# Minibinder replacements against a maltogenic amylase-like C-terminal domain

The target was the maltogenic amylase-like C-terminal domain-containing protein from Thermobifida cellulosilytica.

Target sequence: MIGVRREHPAFGVGDYTELDSSNPSVLAFARRHATPEGEDVVVCVNNLSRFPQPVEVRLPAREGDVPVELTGGVAFPAVGEQALYRLTLPGYGFYWFAIRSSEVTP

Starting binder: NPLVRRFFRKYMKAILRELSKARTPEEKARAVAAIEAILREYRRRARKVAKTEELRQEFRAVGDQMRGQFELVLSLQ

Structure prediction before any mutation:
């Protein structure tokens, strides 16, 4: 039931946090929302320049979490160690990712 | 550019705040109207501070980016 209407509740509710970004042309932020089942996180990564830009962003995620890109609904590679995540964005491009993380440790 | 980044941060936060209010169809319509007003203010203020044509083009492109983003978010809600 929960997934249909409120699939990504962090869009409407949740803390706003700017994320560490290795590239000053790329601005990343997250919205977090704690639930009884864990934490809903939505991450937006934004290239504010006209040129393609590489970036490494520290995601608010744990190793093994799978970001789902929301424009296409596509699963991206799982988050690795230290939550450092590499992306390349086209000029003025953006990504929105959903990351569902559990408070229960593996 | 630091100025464009500062404008993006300010106005994107305002847009996201309006989106958080959009639960019913009526609330979504009001949020769209409020976000359109935010984007008009962004363009107005950007015109006053953008001293070169290159910087004006950057503000326009970032404004278009913010529009694409709010439209995506609404389609997911």
């Amino acid at each position: 039931m929960i997934g249909v209407r409120r699939e990504h509740p962090a869009f409407g509710v949740g803390d706003y946090t700017e994320l560490d970004s290795s590239n000053p042309s790329v601005l990343a932020f997250a919205r977090r929302h704690a639930t009884p089942e864990g934490e809903d996180v939505v991450v937006c990564v934004n290239n504010l320049s006209r040129f393609p830009q590489p970036v490494e962003v520290r995601l608010p995620a744990r190793e093994g979490d799978v970001p789902v890109e929301l424009t296409g609904g596509v699963a991206f590679p799982a988050v690795g160690e230290q939550a450092l995540y590499r992306l390349t964005l086209p000029g003025y491009g953006f990504y929105w990712f959903a990351i569902r993380s559990s408070e229960v440790t593996p | 550019n630091p100025l464009v980044r500062r404008f993006f941060r300010k106005y994107m936060k305002a847009i996201l705040r309006e989106l958080s209010k959009a639960r019913t169809p009526e609330e979504k319509a009001r949020a769209v109207a409020a976000i359109e007003a935010i984007l008009r203010e962004y363009r107005r203020r950007a015109r006053k501070v953008a001293k070169t044509e290159e910087l004006r083009q950057e503000f326009r492109a970032v404004g278009d980016q913010m529009r694409g983003q709010f439209e995506l978010v609404l389609s997911l809600q």

All structures and effects described here were computed from models of the binding interface, not measured.

## Arginine 5 to lysine, phenylalanine 8 to glutamine

This candidate was predicted to diminish binding sharply relative to the starting design, which remained the baseline. Both replacements lay in the binder's first helix. Arg5 had formed a salt bridge with target Glu18, while Phe8 had rested against target Leu27, Phe29, Asn46 and Leu48. The binder now docked differently, with both new residues against target Thr71. Polar glutamine may have suited the largely hydrophobic patch poorly, though the two effects could not be separated.

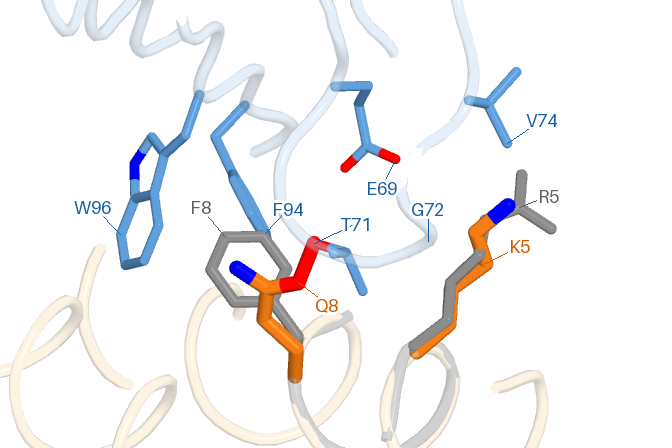
Arginine 5 to lysine and phenylalanine 8 to glutamine near target Thr71 and Phe94, with the old binder overlaid on the new pose, old side chains gray, new ones orange and target residues blue. In every panel, a dashed line is a polar contact in that particular model; the text counts only contacts that most of the models share.

## Phenylalanine 8 to tyrosine, leucine 72 to valine

Predicted affinity decreased, and the baseline stayed. Tyr8 kept the phenylalanine's neighbors, and Val72, in the third helix, touched target Phe94 as well as Trp96. However, binder Gln69 lost its hydrogen bond to target Trp96. That loss, or a hydroxyl added among nonpolar groups, may have been the cost.

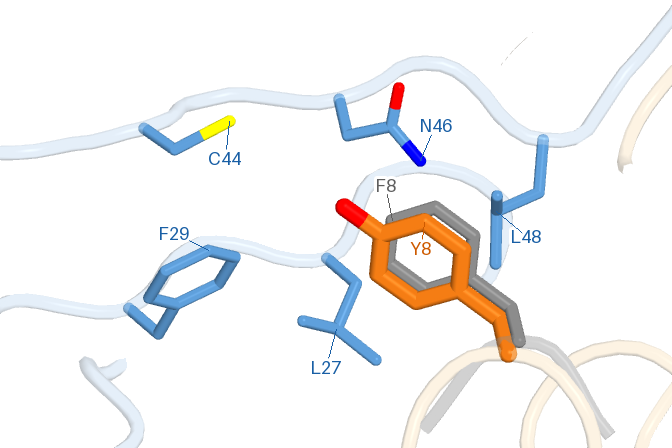
Phenylalanine 8 to tyrosine, with target Leu27, Phe29, Asn46 and Leu48.

## Phenylalanine 8 to methionine, arginine 9 to asparagine

The pair was predicted to destabilize the complex greatly and was dropped. Met8 missed target Phe29, which the aromatic ring had reached. One residue along the helix, Asn9 hydrogen-bonded to target Tyr16 but gave up the arginine's salt bridge to target Glu18. The new bond apparently could not repay both losses.

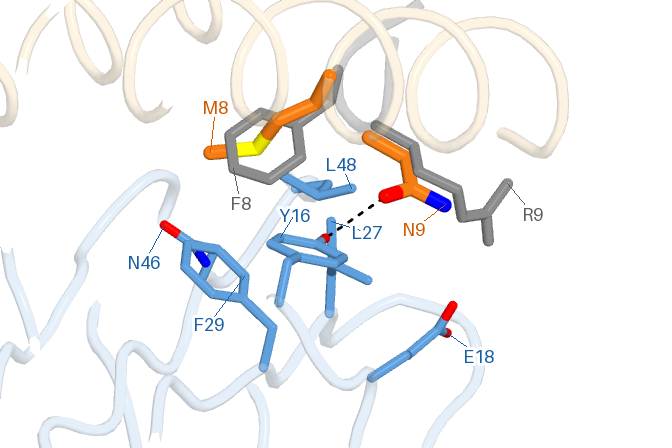
Phenylalanine 8 to methionine and arginine 9 to asparagine, with target Tyr16, Glu18 and Phe29.

## Phenylalanine 8 to serine, glutamine 65 to tryptophan

Predicted affinity fell steeply, leaving the baseline in place. Gln65, in the third helix, had hydrogen-bonded to the backbone of target Asn47, Tyr92 and Gly93. Tryptophan lacks that amide, and serine offers little of phenylalanine's nonpolar surface. Either could have mattered, but the pose was too uncertain to interpret.

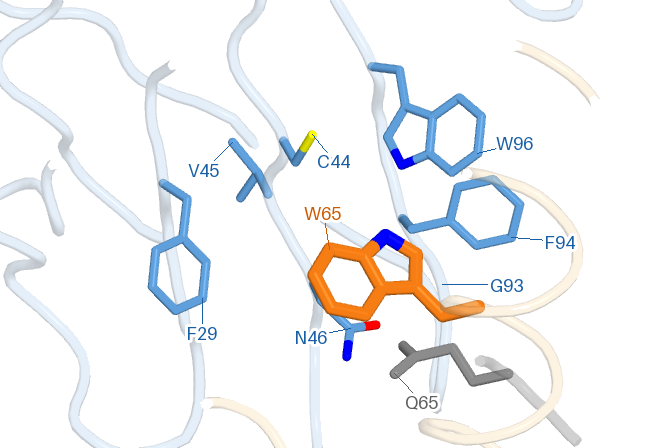
Glutamine 65 to tryptophan, with target Asn46, Gly93, Phe94 and Trp96.

## Glutamate 58 to aspartate, valine 73 to methionine

These third-helix replacements left predicted affinity about the same and were not kept. Asp58 hydrogen-bonded to target Tyr92, which glutamate had only grazed, and the longer Met73 reached target Phe11 while retaining Trp96. Losses elsewhere may have offset the gains, including binder Leu16 parting from target Trp96 and binder Leu76 from target Leu70.

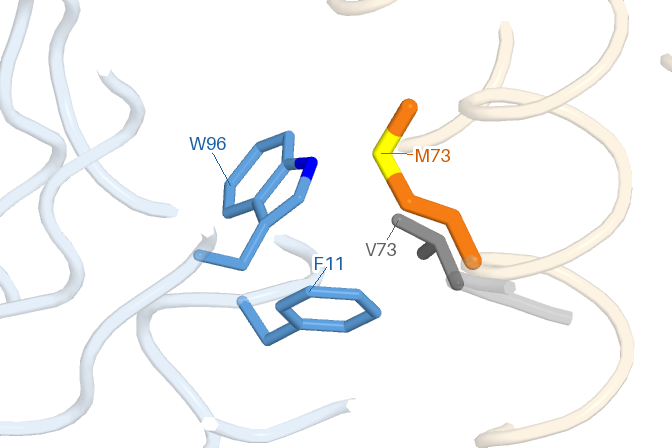
Valine 73 to methionine, with target Phe11 and Trp96.

## Glutamate 58 to arginine, glutamine 65 to arginine

Predicted binding hardly changed, so the baseline held. Arg58 lay against target Tyr92 and hydrogen-bonded to the backbone of target Leu48. Arg65 still bonded to the backbone of target Tyr92, but lost the glutamine's bonds to Asn47 and Gly93. The result looked like an even trade along these target backbone groups.

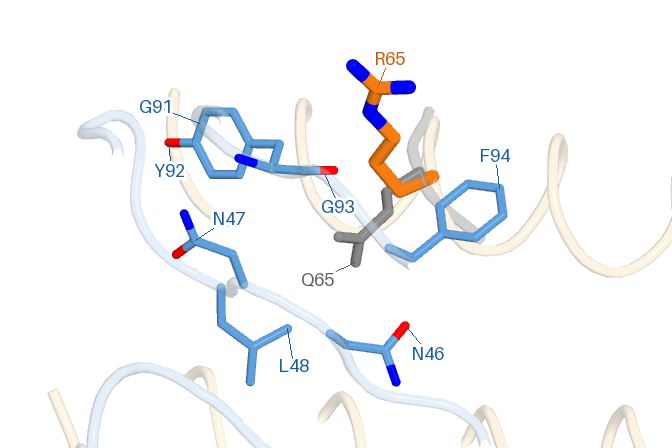
Glutamine 65 to arginine, with target Asn47, Tyr92, Gly93 and Phe94.

## Methionine 12 to leucine, leucine 76 to methionine

This candidate was predicted to diminish binding and was set aside. Leu12, in the first helix, met target Phe29 as methionine had. Met76, at the end of the third helix, reached beyond target Leu70 to Val4 and Phe11. The pose shifted and binder Val73 left target Trp96, so the extra reach may have come at the expense of existing packing.

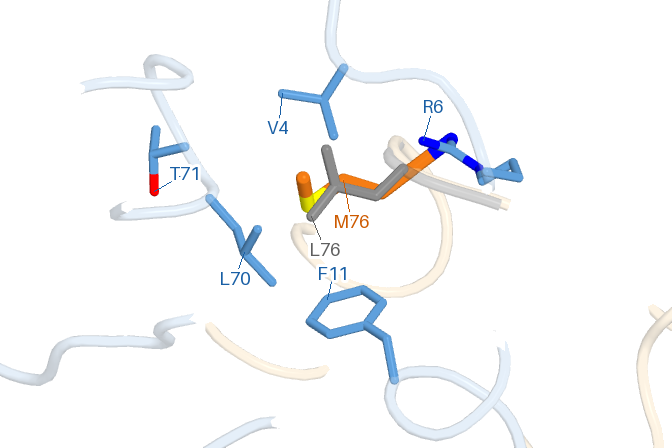
Leucine 76 to methionine, with target Val4, Phe11 and Leu70.

## Glycine 68 to alanine, glutamine 69 to histidine

The complex was predicted to be about as stable as the baseline, which was retained. In the third helix, the added methyl of Ala68 settled against target Phe94. His69 preserved the glutamine's hydrogen bonds to target Asn46 and Trp96, suggesting that its ring nitrogens could stand in for the amide.

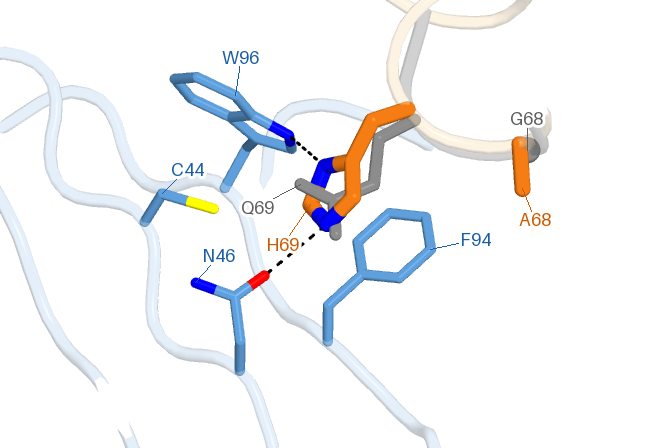
Glycine 68 to alanine and glutamine 69 to histidine, with target Asn46, Phe94 and Trp96.

## Alanine 61 to phenylalanine, glutamine 69 to isoleucine

A large decrease in predicted affinity ruled this candidate out. Phe61, in the third helix, touched only target Tyr92, as the much smaller alanine had. Ile69 leaned on target Trp96 but could not hydrogen-bond to it or to Asn46. Losing those bonds with little in return was a plausible cause, although the bulk at 61 might also have contributed.

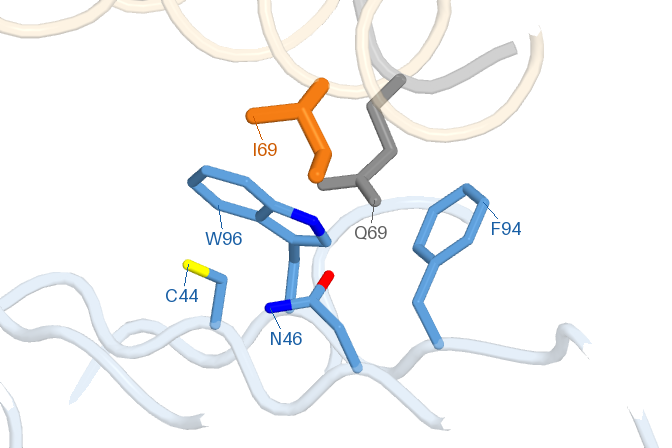
Glutamine 69 to isoleucine, with target Asn46, Phe94 and Trp96.

## Leucine 16 to tyrosine, glutamine 69 to leucine

Together these were predicted to destabilize the complex severely, and neither was kept. Leu69 lay against target Cys44, Phe94 and Trp96 without the glutamine's hydrogen bonds. The binder's new Tyr16, in the first helix, gained neighbors including target Phe11 and Cys44 but left Phe29. In the shifted pose, binder Met12 also lost target Phe29, and binder Lys13 lost target Tyr16. The larger ring may have displaced the helix.

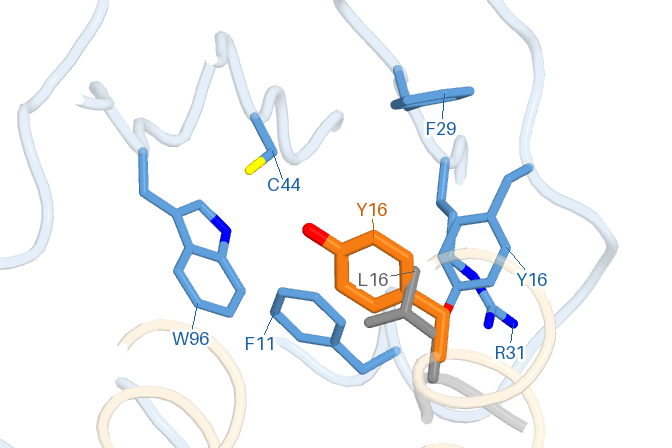
Binder leucine 16 to tyrosine, with target Phe11, Tyr16, Phe29 and Trp96.

## Phenylalanine 8 to leucine, lysine 13 to histidine

Predicted affinity decreased with these first-helix replacements, and the baseline was unchanged. Like methionine, Leu8 kept target Leu27, Asn46 and Leu48 but missed Phe29. His13 only brushed target Tyr16, where the long lysine chain had rested. Both side chains seemed to have too little reach.

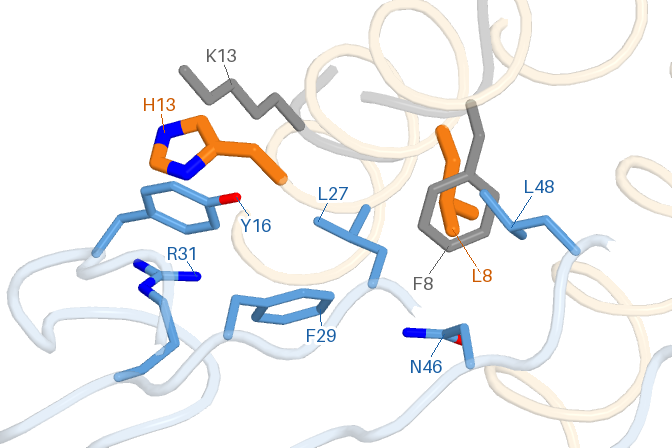
Phenylalanine 8 to leucine and lysine 13 to histidine, with target Tyr16, Leu27 and Phe29.

## Phenylalanine 8 to isoleucine, leucine 76 to phenylalanine

This combination was predicted to diminish binding greatly and was discarded. It removed the aromatic ring beside target Phe29 and added one where leucine had met target Leu70. No reliable pose emerged, so contacts could not explain the result.

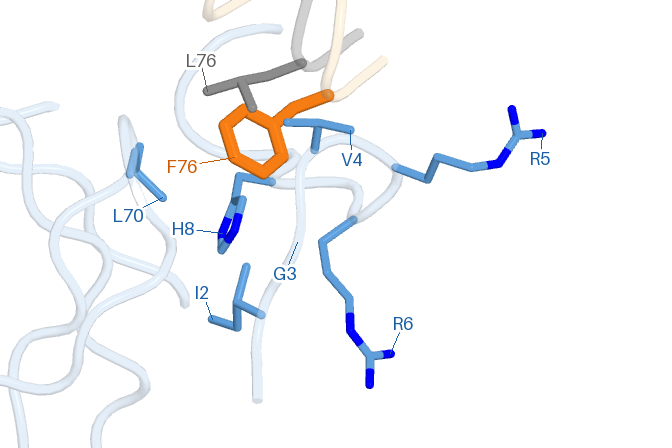
Leucine 76 to phenylalanine, with target Val4, Arg6 and Leu70.

## Leucine 16 to aspartate, glutamine 69 to tryptophan

Predicted affinity stayed roughly level, and the baseline remained. Asp16 exchanged the leucine's packing against target Phe29 and Trp96 for a salt bridge with target Arg31. Trp69 lost the glutamine's hydrogen bonds but, in a shifted pose, spread across target Arg31, Val42, Val43, Cys44 and Trp96. The broad ring contact, the new charge pair or both may have compensated.

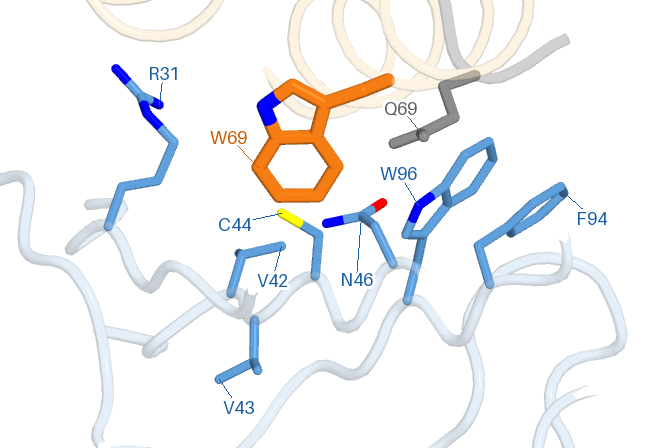
Glutamine 69 to tryptophan, with target Arg31, Val42, Cys44 and Trp96.

## Glutamine 69 to tyrosine, glutamine 77 to histidine

The model predicted strong destabilization of the complex, so this candidate was dropped. Tyr69 hydrogen-bonded to the backbone of target Phe11 instead of to Asn46 and Trp96. The pose moved, and binder Leu16 and Val73 both came away from target Trp96. Terminal residue 77 had no lasting target contact in either form, making position 69 the likelier cause.

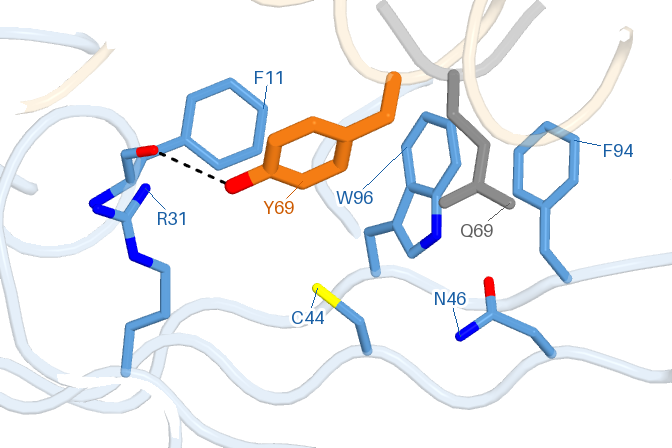
Glutamine 69 to tyrosine, with target Phe11, Cys44, Asn46 and Trp96.

## Arginine 5 to lysine, serine 20 to aspartate

These first-helix replacements were predicted to boost binding, and the candidate became the baseline. Ser20 had only skimmed target Arg31, whereas negatively charged Asp20 formed a salt bridge with it. Lys5 traded the arginine's bridge to target Glu18 for a hydrogen bond to the backbone of target Pro24, still lying against Leu27 and Leu48.

Pairing with target Arg31 while binder Leu16 was retained may explain the gain, though neither replacement was tried alone. Lys5 had also appeared in the first candidate, which pointed to Gln8 as the likelier problem there.

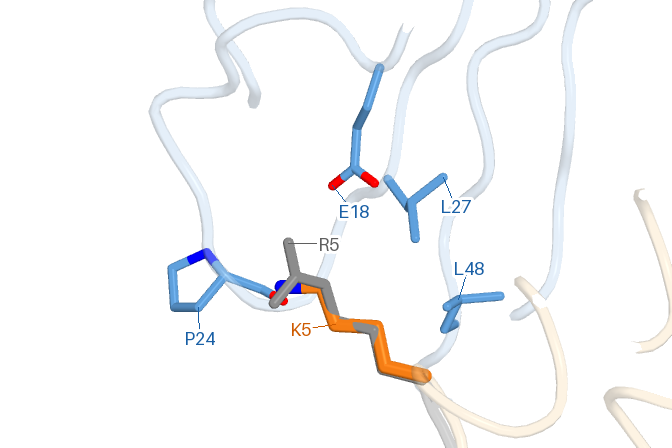
Arginine 5 to lysine, with target Glu18, Pro24, Leu27 and Leu48.

## Asparagine 1 to serine, alanine 61 to glycine

Predicted affinity increased over the baseline carrying Lys5 and Asp20, and both replacements were carried forward. Terminal residue 1 had no persistent target contact before or after. Gly61 lacked the methyl that had met target Tyr92 and now scarcely reached it. The contacts did not account for the improvement.

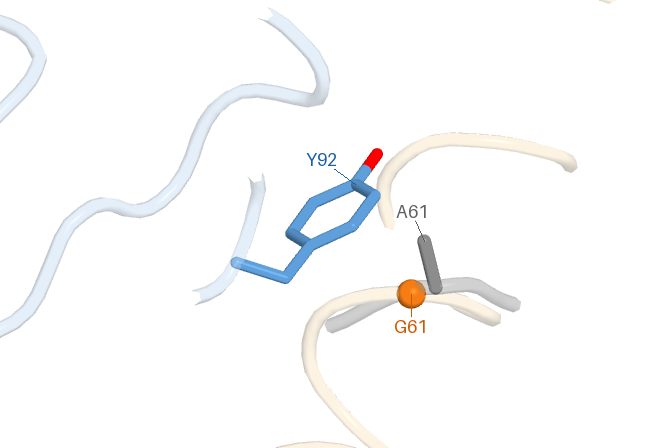
Alanine 61 to glycine, with target Tyr92.

## The resulting design

The best design combined asparagine 1 to serine, arginine 5 to lysine, serine 20 to aspartate and alanine 61 to glycine. Its predicted affinity was far higher than the starting design's, and its interface was modelled with confidence.

Final binder: SPLVKRFFRKYMKAILRELDKARTPEEKARAVAAIEAILREYRRRARKVAKTEELRQEFRGVGDQMRGQFELVLSLQ

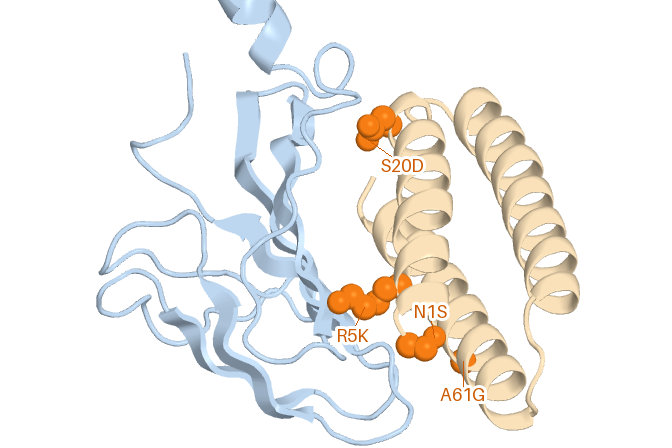
The whole final complex, with the target pale blue, the binder pale orange and side chains that differ from the start as orange spheres.

## What the target wanted from a binder

In the binder's first helix, the predictions favored phenylalanine at 8, spanning target Leu27, Phe29, Asn46 and Leu48. Every candidate that replaced it fared worse, though each carried a second change. Nonpolar Met12 and Leu16 helped cover target Phe29, and Lys13 lay along target Tyr16. Around them, the favored design paired Arg9 with target Glu18, Asp20 with target Arg31, and Lys5 with the backbone of target Pro24.

In the third helix, the predictions favored hydrogen-bonding side chains at 65 and 69: glutamine facing the backbone of target Asn47, Tyr92 and Gly93, and glutamine or histidine facing target Asn46 and Trp96. Aliphatic Val62, Leu72, Val73 and Leu76 supplied the surrounding packing, and position 61 stayed small.

The predictions argued against isoleucine, leucine or tyrosine at 69, while tryptophan there, alongside Asp16, only broke even. Methionine or phenylalanine at 76 also appeared only in weaker candidates. New contacts that came with a shifted pose never raised predicted affinity, so the favored approach was to preserve the central packing and hydrogen bonds and add complementary charge beside them.